The starting design is a nanobody (VHH) against CcdB, an Enterobacterales toxin, and it sits on the target mainly through CDR2 and CDR3. Every structure and every effect on binding described here comes from computation, not experiment.

Target sequence: MLKQFNVYRNPSPATSKIWPYYIIIQNDCYEDLTTRTIVPLMQNRSLSLWHRHIAPKINIEFDTWVLYAPMITNLNILKINHNDFVCNLKSARHDVVAAVDALITGI

Starting nanobody: QVQLQESGGGLEQPGGSLRLSCATSGVTSVRTLIGWYRQAPGKQRELVATFVLGDIIFYADFVEGRFTISRDNAKNTVYLQMNGLRPEDTAVYYCHALRLYNFASGSEDYWGQGTQVTVSS

This is the structural model for those sequences.
């Protein structure tokens, strides 16, 4: 529960049209913390221009999404609703790590 | 204090064009989305187009390339160029600013008074 790479629907009415989902990127060894580090996912077809290193395209089943690392934030675990759970995206590990690394180091 | 003032609405025929303007004041580019929503009678407000963090632009699917959002930062004005108008585009169009603290849990909305767009059938 609340595992790294779990994808959830974004419940915010203000932002969910732009960022329909978010993914937990925090390692499970920190599961005792009251927050989770998250990154939003955007619809690929709605983007105009962006820097691909910090916003990689990822596939969830048959859809393509953009992992938007510049909006990295945290969320209190009490605000993460199990009914919003979509999937665990372990296959995105490389892309997630590379995007965060690019954001921090610029390389 | 954020203030948003729309103009440019009116009556048009199908296939026609309109350009909406939004004069802004008190809006910073930092962590603020600025763009356009619309509300047709009996429907909820829906996103049309918005700037997302700098020059990234989001368009709703129903726009289908017909509308273009732009801005002139020197004049603090955001525009919506509307081409290929259809009767279903009839709505009140609102300028909207979203000050974003956290995309999942915290934001503030600011709305203009709206400008009516009517496309005859």
């Amino acid at each position: 529960m609340l595992k790294q790479f779990n994808v959830y629907r974004n419940p915010s009415p203000a932002t969910s049209k732009i960022w329909p989902y978010y993914i937990i990127i925090q390692n499970d060894c920190y599961e005792d913390l009251t927050t989770r580090t998250i990154v939003p996912l955007m619809q690929n077809r709605s983007l105009s221009l962006w820097h691909r290193h910090i916003a990689p395209k990822i596939n969830i089943e048959f859809d393509t999404w953009v992992l938007y690392a510049p909006m990295i934030t945290n969320l209190n675990i009490l605000k993460i609703n199990h009914n919003d759970f979509v999937c665990n995206l372990k296959s995105a590990r490389h892309d997630v790590v590379a995007a965060v690394d690019a954001l921090i180091t610029g390389i | 204090q954020v203030q948003l003032q729309e103009s440019g609405g009116g009556l048009e025929q199908p296939g026609g064009s309109l350009r909406l303007s939004c004069a802004t004041s008190g809006v910073t580019s930092v962590r603020t989305l600025i763009g356009w929503y619309r509300q047709a009678p009996g429907k909820q407000r829906e996103l049309v187009a918005t700037f997302v963090l700098g020059d990234i632009i989001f368009y709703a699917d129903f726009v289908e390339g017909r509308f273009t959002i732009s801005r002139d930062n020197a004049k603090n004005t955001v525009y919506l160029q509307m081409n290929g108008l259809r009767p279903e585009d009839t709505a009140v169009y609102y300028c909207h600013a979203l000050r974003l603290y956290n995309f999942a849990s915290g934001s503030e909305d600011y709305w203009g008074q709206g400008t009516q767009v009517t496309v005859s059938s």

Numbering is sequential along each chain, not an antibody scheme. The binder's L33 (CDR1), L47 (framework) and CDR2 rest against the target's helical K17 and I18 and its loop residues W19, Y68 and M71. In CDR3, F103 lies among the target's N10, W19, Y22, I38, P40 and T73. Each trial makes substitutions in the incumbent, the best binder so far.

The first trial is L53S in CDR2, where leucine touches the target's Y68 and M71. It renders the binder stickier in the prediction and becomes the incumbent. Serine gives up M71 but stays against Y68 and hydrogen-bonds to it, which may suit tyrosine's partly polar side chain.

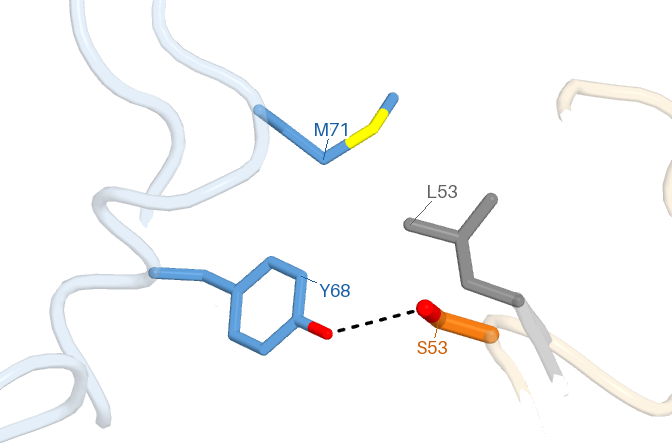
L53S beside the target's Y68 and M71, with the old side chain gray, the new one orange and target residues blue. Here and below, any dashes link polar atoms that lie close in one sampled model; the text counts only contacts that most of the models share.

V52I lengthens a CDR2 valine that rests on the target's I18 and W19. It is predicted to be neutral for binding and is not kept. Isoleucine meets the same partners, so its extra carbon apparently adds little, although the binder's F58 now reaches the target's R45.

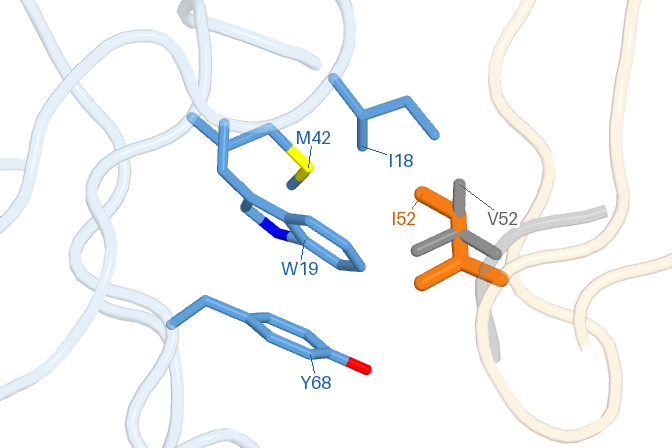
V52I with the target's I18, W19, M42 and Y68.

L98I and F103P alter CDR3, where L98 touches the target's A14 and F103 occupies its largely hydrophobic pocket, with a backbone hydrogen bond to the target's T15. The pair is likely to be highly detrimental to binding. No reliable pose emerges. Proline lacks both an aromatic ring and a backbone NH, making it the likelier cause, though it is not tested alone.

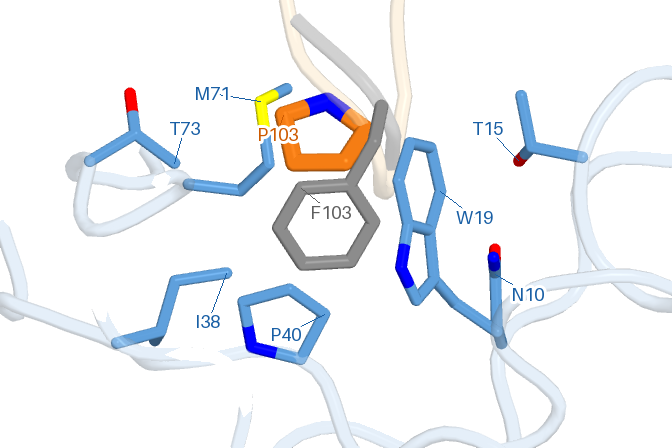
F103P with target residues including T15, W19, I38 and P40.

The next trial combines I56F, at a CDR2 contact with the target's Y68, with L98I, at the contact with its A14. Following these substitutions, the modelled complex shows impaired binding. F56 adds the target's M42 and L47, but I98 only grazes the surface, and the binder loses contacts with the target's K17 and I18. Weaker packing on that helix may outweigh the gains.

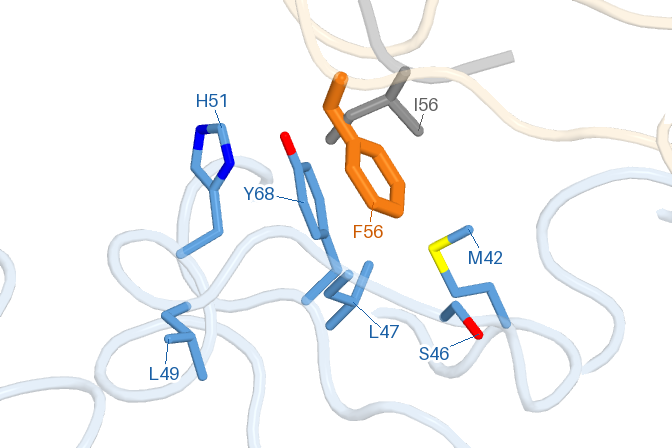
I56F with target residues including M42, L47 and Y68.

T50I replaces a CDR2 threonine against the target's I18, and S107D a CDR3 serine that brushes its A14. This binder is expected to bind far less avidly than the incumbent. I50 still meets I18, D107 finds no stable partner, and the binder's N102 loses its hydrogen bonds to the target's T73 and N74. Either change could be displacing CDR3.

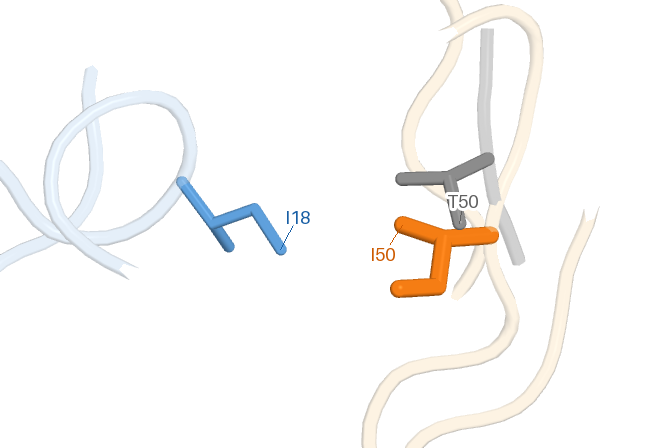
T50I beside the target's I18.

V52L and F58V change the CDR2 residues lying on the target's I18 and W19, and on its K17 and I18, respectively. With both introduced, the prediction is looser binding. L52 touches the target's W19, M42 and Y68, and V58 only its R45. Both leave I18, as does the binder's L47, and uncovering that hydrophobic side chain is a plausible cost.

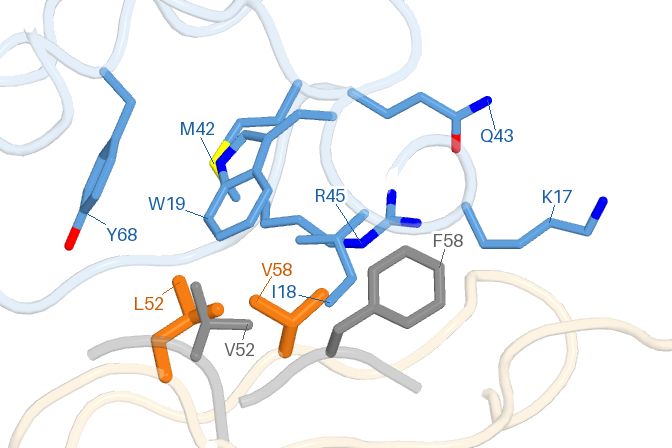
F58V and V52L with target residues including K17, I18, W19 and R45.

S53L restores leucine where serine hydrogen-bonds to the target's Y68, while S105Q lengthens a CDR3 residue at the edge of the target's L75 and K79. Together they render the modelled binder much less sticky. L53 trades the hydrogen bond for contact with M71, and Q105 leans on L75. The reversal fits the first trial, but glutamine may share the blame.

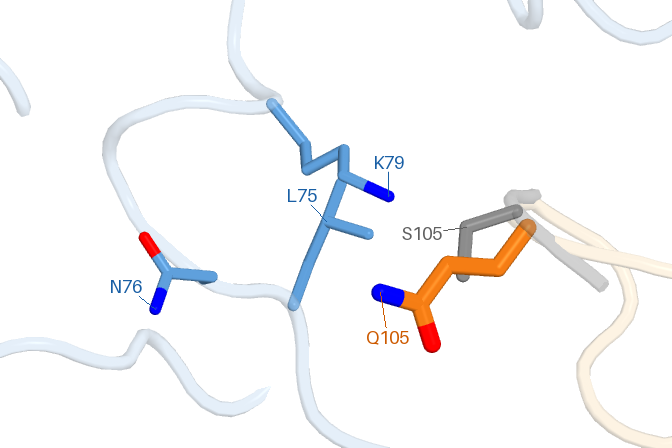
S105Q with the target's L75, N76 and K79.

I56R and F58W put a charge where isoleucine touches the target's Y68 and a larger ring where phenylalanine covers its K17 and I18. The combination is predicted to be strongly unfavorable for binding. There is no dependable structure to inspect, so crowding and a poorly placed charge remain guesses.

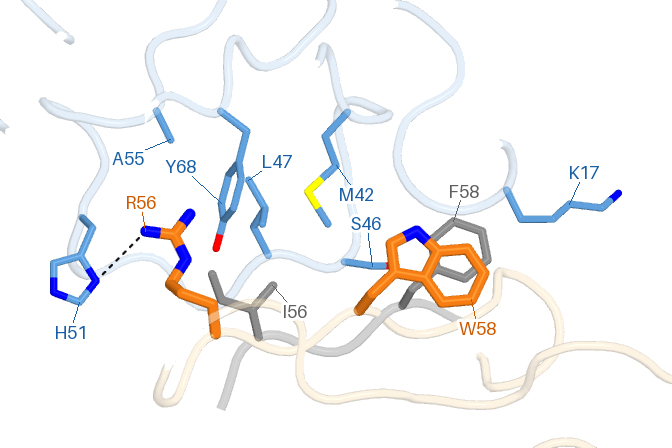
I56R and F58W with target residues including K17, M42 and Y68.

T50R changes the threonine on the target's I18, and N102L the asparagine that hydrogen-bonds to the target's T73 and N74 backbone. Relative to the incumbent, this is likely to harm binding severely. Again the pose is uncertain. Arginine is a poor chemical match for I18, and a leucine side chain cannot hydrogen-bond, so either could be responsible.

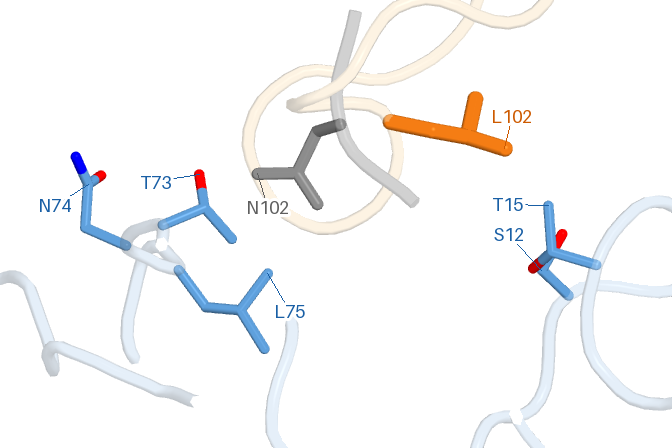
N102L with target residues including T73, N74 and L75.

L100I and A104V flank the binder's F103, at positions touching the target's W19 and L75, respectively. The resulting complex shows improved predicted binding, and both are carried forward. I100 adds the target's M71, V104 adds its P11 and Y22, and the binder's R31 hydrogen-bonds to the target's I72 backbone. Fuller packing around the pocket probably helps, even though N102 loses its bond to the target's T73.

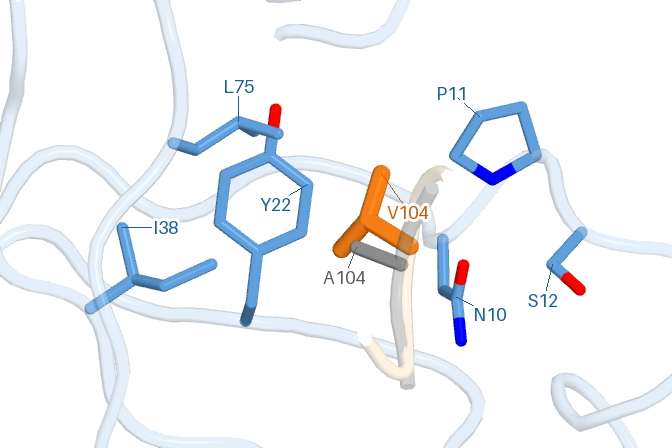
A104V with target residues including P11, Y22 and L75.

I57A trims a CDR2 residue whose backbone hydrogen-bonds to the target's R45, and F103Y adds a hydroxyl to the ring in the pocket. This binder should, by prediction, bind less avidly than the incumbent. A57 keeps the backbone bond. Y103 gains the target's M71 but loses Y22, and R31's hydrogen bond disappears. The hydroxyl may fit poorly in these nonpolar surroundings, though I57A could contribute.

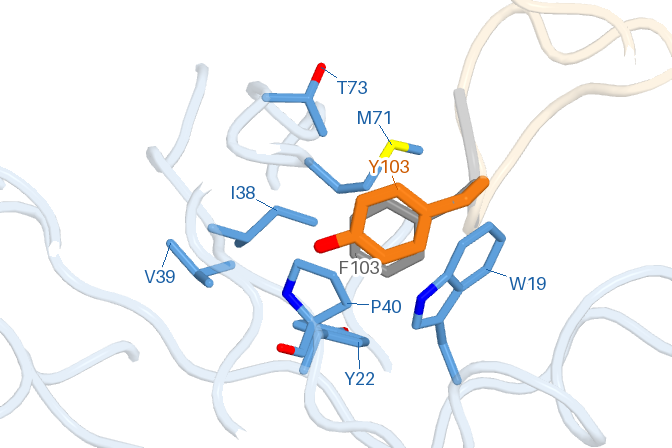
F103Y with target residues including W19, Y22, I38 and P40.

T50M lengthens the side chain on the target's I18, and N102T shortens the one bonded to its N74 backbone. If we introduce both, we expect much looser binding. M50 keeps I18, but T102 merely skims the target's T73, and V104 leaves the target's P11. Threonine may be too short to hold the loop in place, although methionine's effect cannot be separated out.

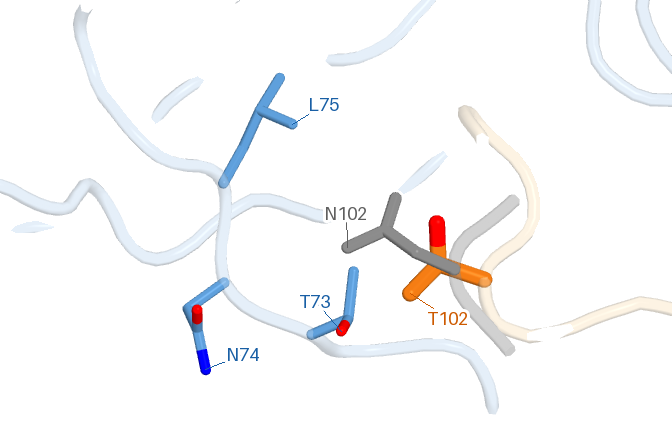
N102T with the target's T73, N74 and L75.

V52I, at the contact with the target's I18 and W19, is now paired with S107T, where serine grazes its A14. They render the binder stickier in the model and join the incumbent. I52 also reaches the target's Y68 and T107 settles against A14, while the binder's S53 loses its hydrogen bond. V52I alone was neutral earlier, so the gain may come from threonine's methyl group, the pairing or the changed background.

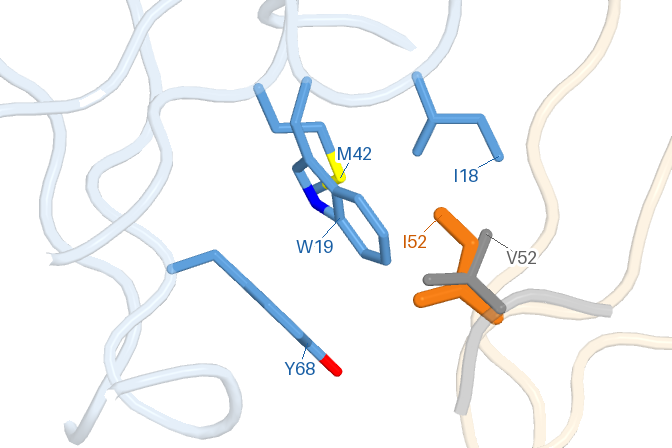
V52I with the target's I18, W19, M42 and Y68.

V104P replaces the valine lying against the target's P11, Y22 and L75. It is computed to be unfavorable for binding. Proline keeps L75, touches the target's N10 and makes backbone hydrogen bonds to its S12 and T15, but leaves P11 and Y22. The binder's N102 and F103 both lose their hydrogen bonds, suggesting that proline reshapes the loop.

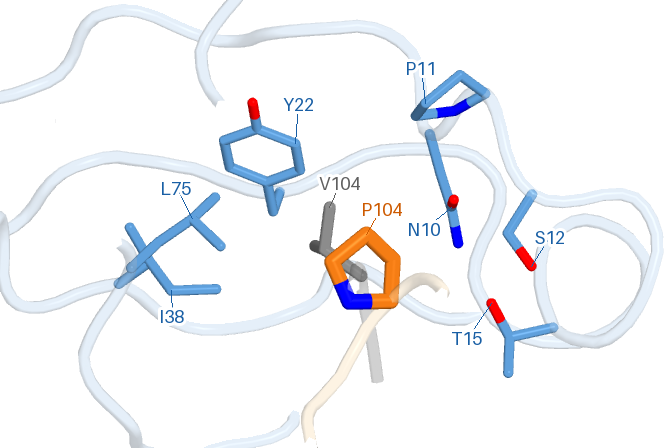
V104P with target residues including P11, T15, Y22 and L75.

I57K and Y101T alter binder residues that make only glancing contact with the target's S46 and T73, respectively. They are likely neutral for binding and are not retained. The replacements are just as peripheral, which probably explains why such different chemistry is tolerated.

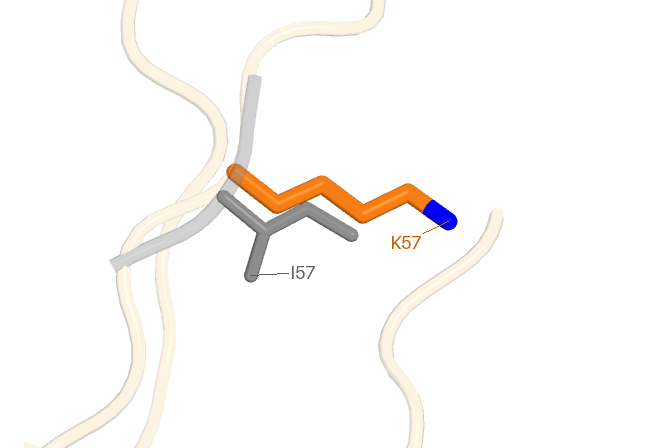
I57K, with no target residue close enough to be drawn.

N102Y replaces the asparagine bonded to the target's N74 backbone, and F103I the ring in the pocket. Following the pair, predicted binding is greatly impaired. Y102 hardly meets the target. I103 keeps the bond to the target's T15 and touches W19 and P40, but no longer reaches Y22, I38, M71 or T73. An underfilled pocket and the lost N74 bond probably both matter.

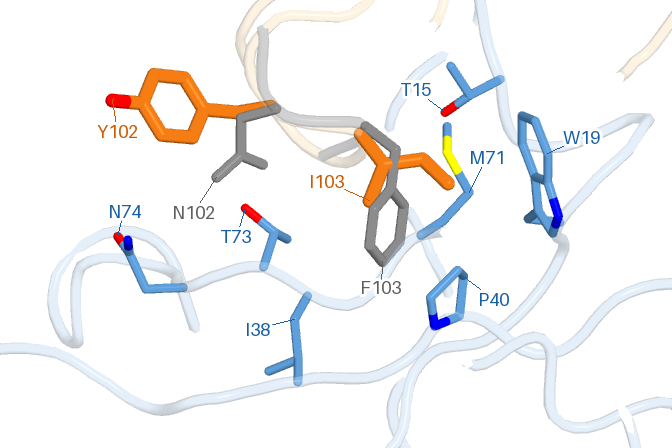
F103I and N102Y with target residues including W19, I38, P40 and N74.

I52T puts a polar group against the target's I18, W19 and Y68, while F103W enlarges the ring in the pocket. This binder is expected to bind less avidly than the incumbent. W103 retains the pocket contacts and adds others, including a hydrogen bond to the target's M71 backbone. T52 keeps only I18, and T107 leaves the target's A14. Those losses may outweigh the gains, so tryptophan's own effect is unresolved.

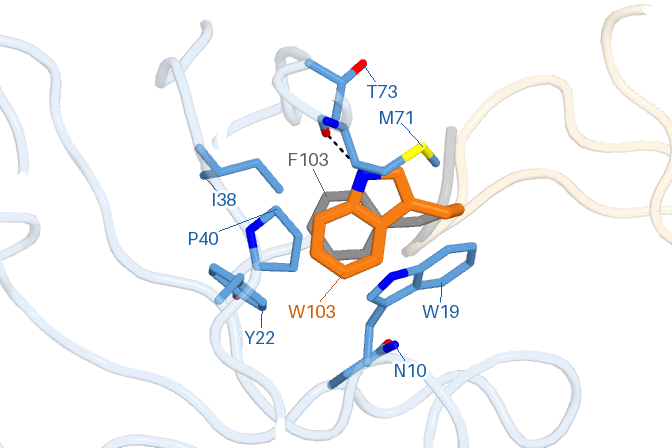
F103W with target residues including W19, Y22, P40 and M71.

F103H puts a smaller, polar ring in the pocket, and T107Q lengthens the residue on the target's A14. With both, the prediction is far looser binding. Q107 keeps A14 and hydrogen-bonds to the target's S12, but H103 loses the target's Y22, M71 and T73. Poorer hydrophobic filling is the likelier explanation.

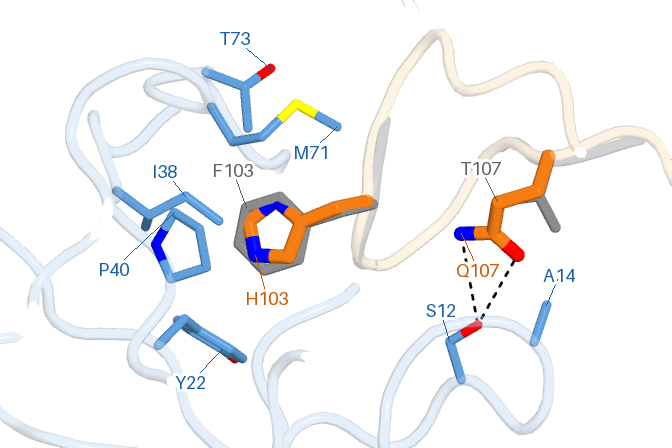
F103H and T107Q with target residues including S12, A14, Y22 and I38.

The best design overall carries V52I, L53S, L100I, A104V and S107T. Its modelled interface is confident, and it is predicted to bind far better than the start.

Final nanobody: QVQLQESGGGLEQPGGSLRLSCATSGVTSVRTLIGWYRQAPGKQRELVATFISGDIIFYADFVEGRFTISRDNAKNTVYLQMNGLRPEDTAVYYCHALRIYNFVSGTEDYWGQGTQVTVSS

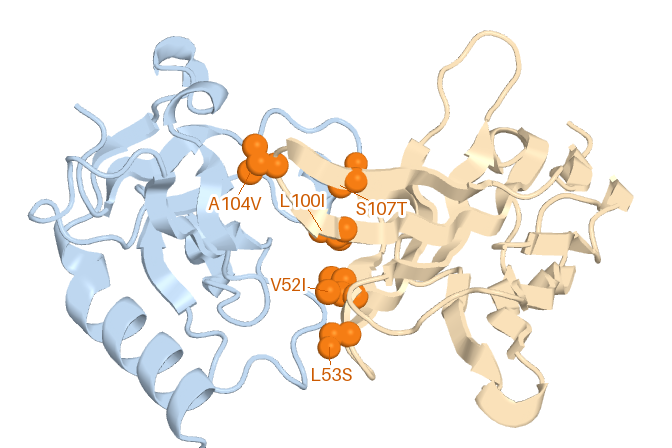
The whole final complex, with the target pale blue, the binder pale orange and side chains that differ from the start as orange spheres.

Against this target, the predictions favor phenylalanine at binder position 103, filling the pocket formed by the target's W19, Y22, I38, P40, M71 and T73 and bonding through its backbone to T15. Around it they favor asparagine at 102 for the target's N74 backbone, and compact branched side chains: I100 on the target's W19, V104 on its P11, Y22 and L75, and T107 on its A14.

They also favor keeping the target's K17, I18, W19 and Y68 covered by the binder's L33, L47, T50, I52, I56 and F58, all hydrophobic apart from the small threonine. The binder's L98 rests on the target's A14, and its D61 forms a salt bridge with the target's R45. Serine is preferred to leucine at 53, although its hydrogen bond does not persist, while 57 and 101 appear tolerant.

The predictions argue against proline at 104, smaller residues at 103, replacing N102, enlarging T50 and pulling CDR2 off the target's I18. Only the first of these is tested alone, so the others are less certain.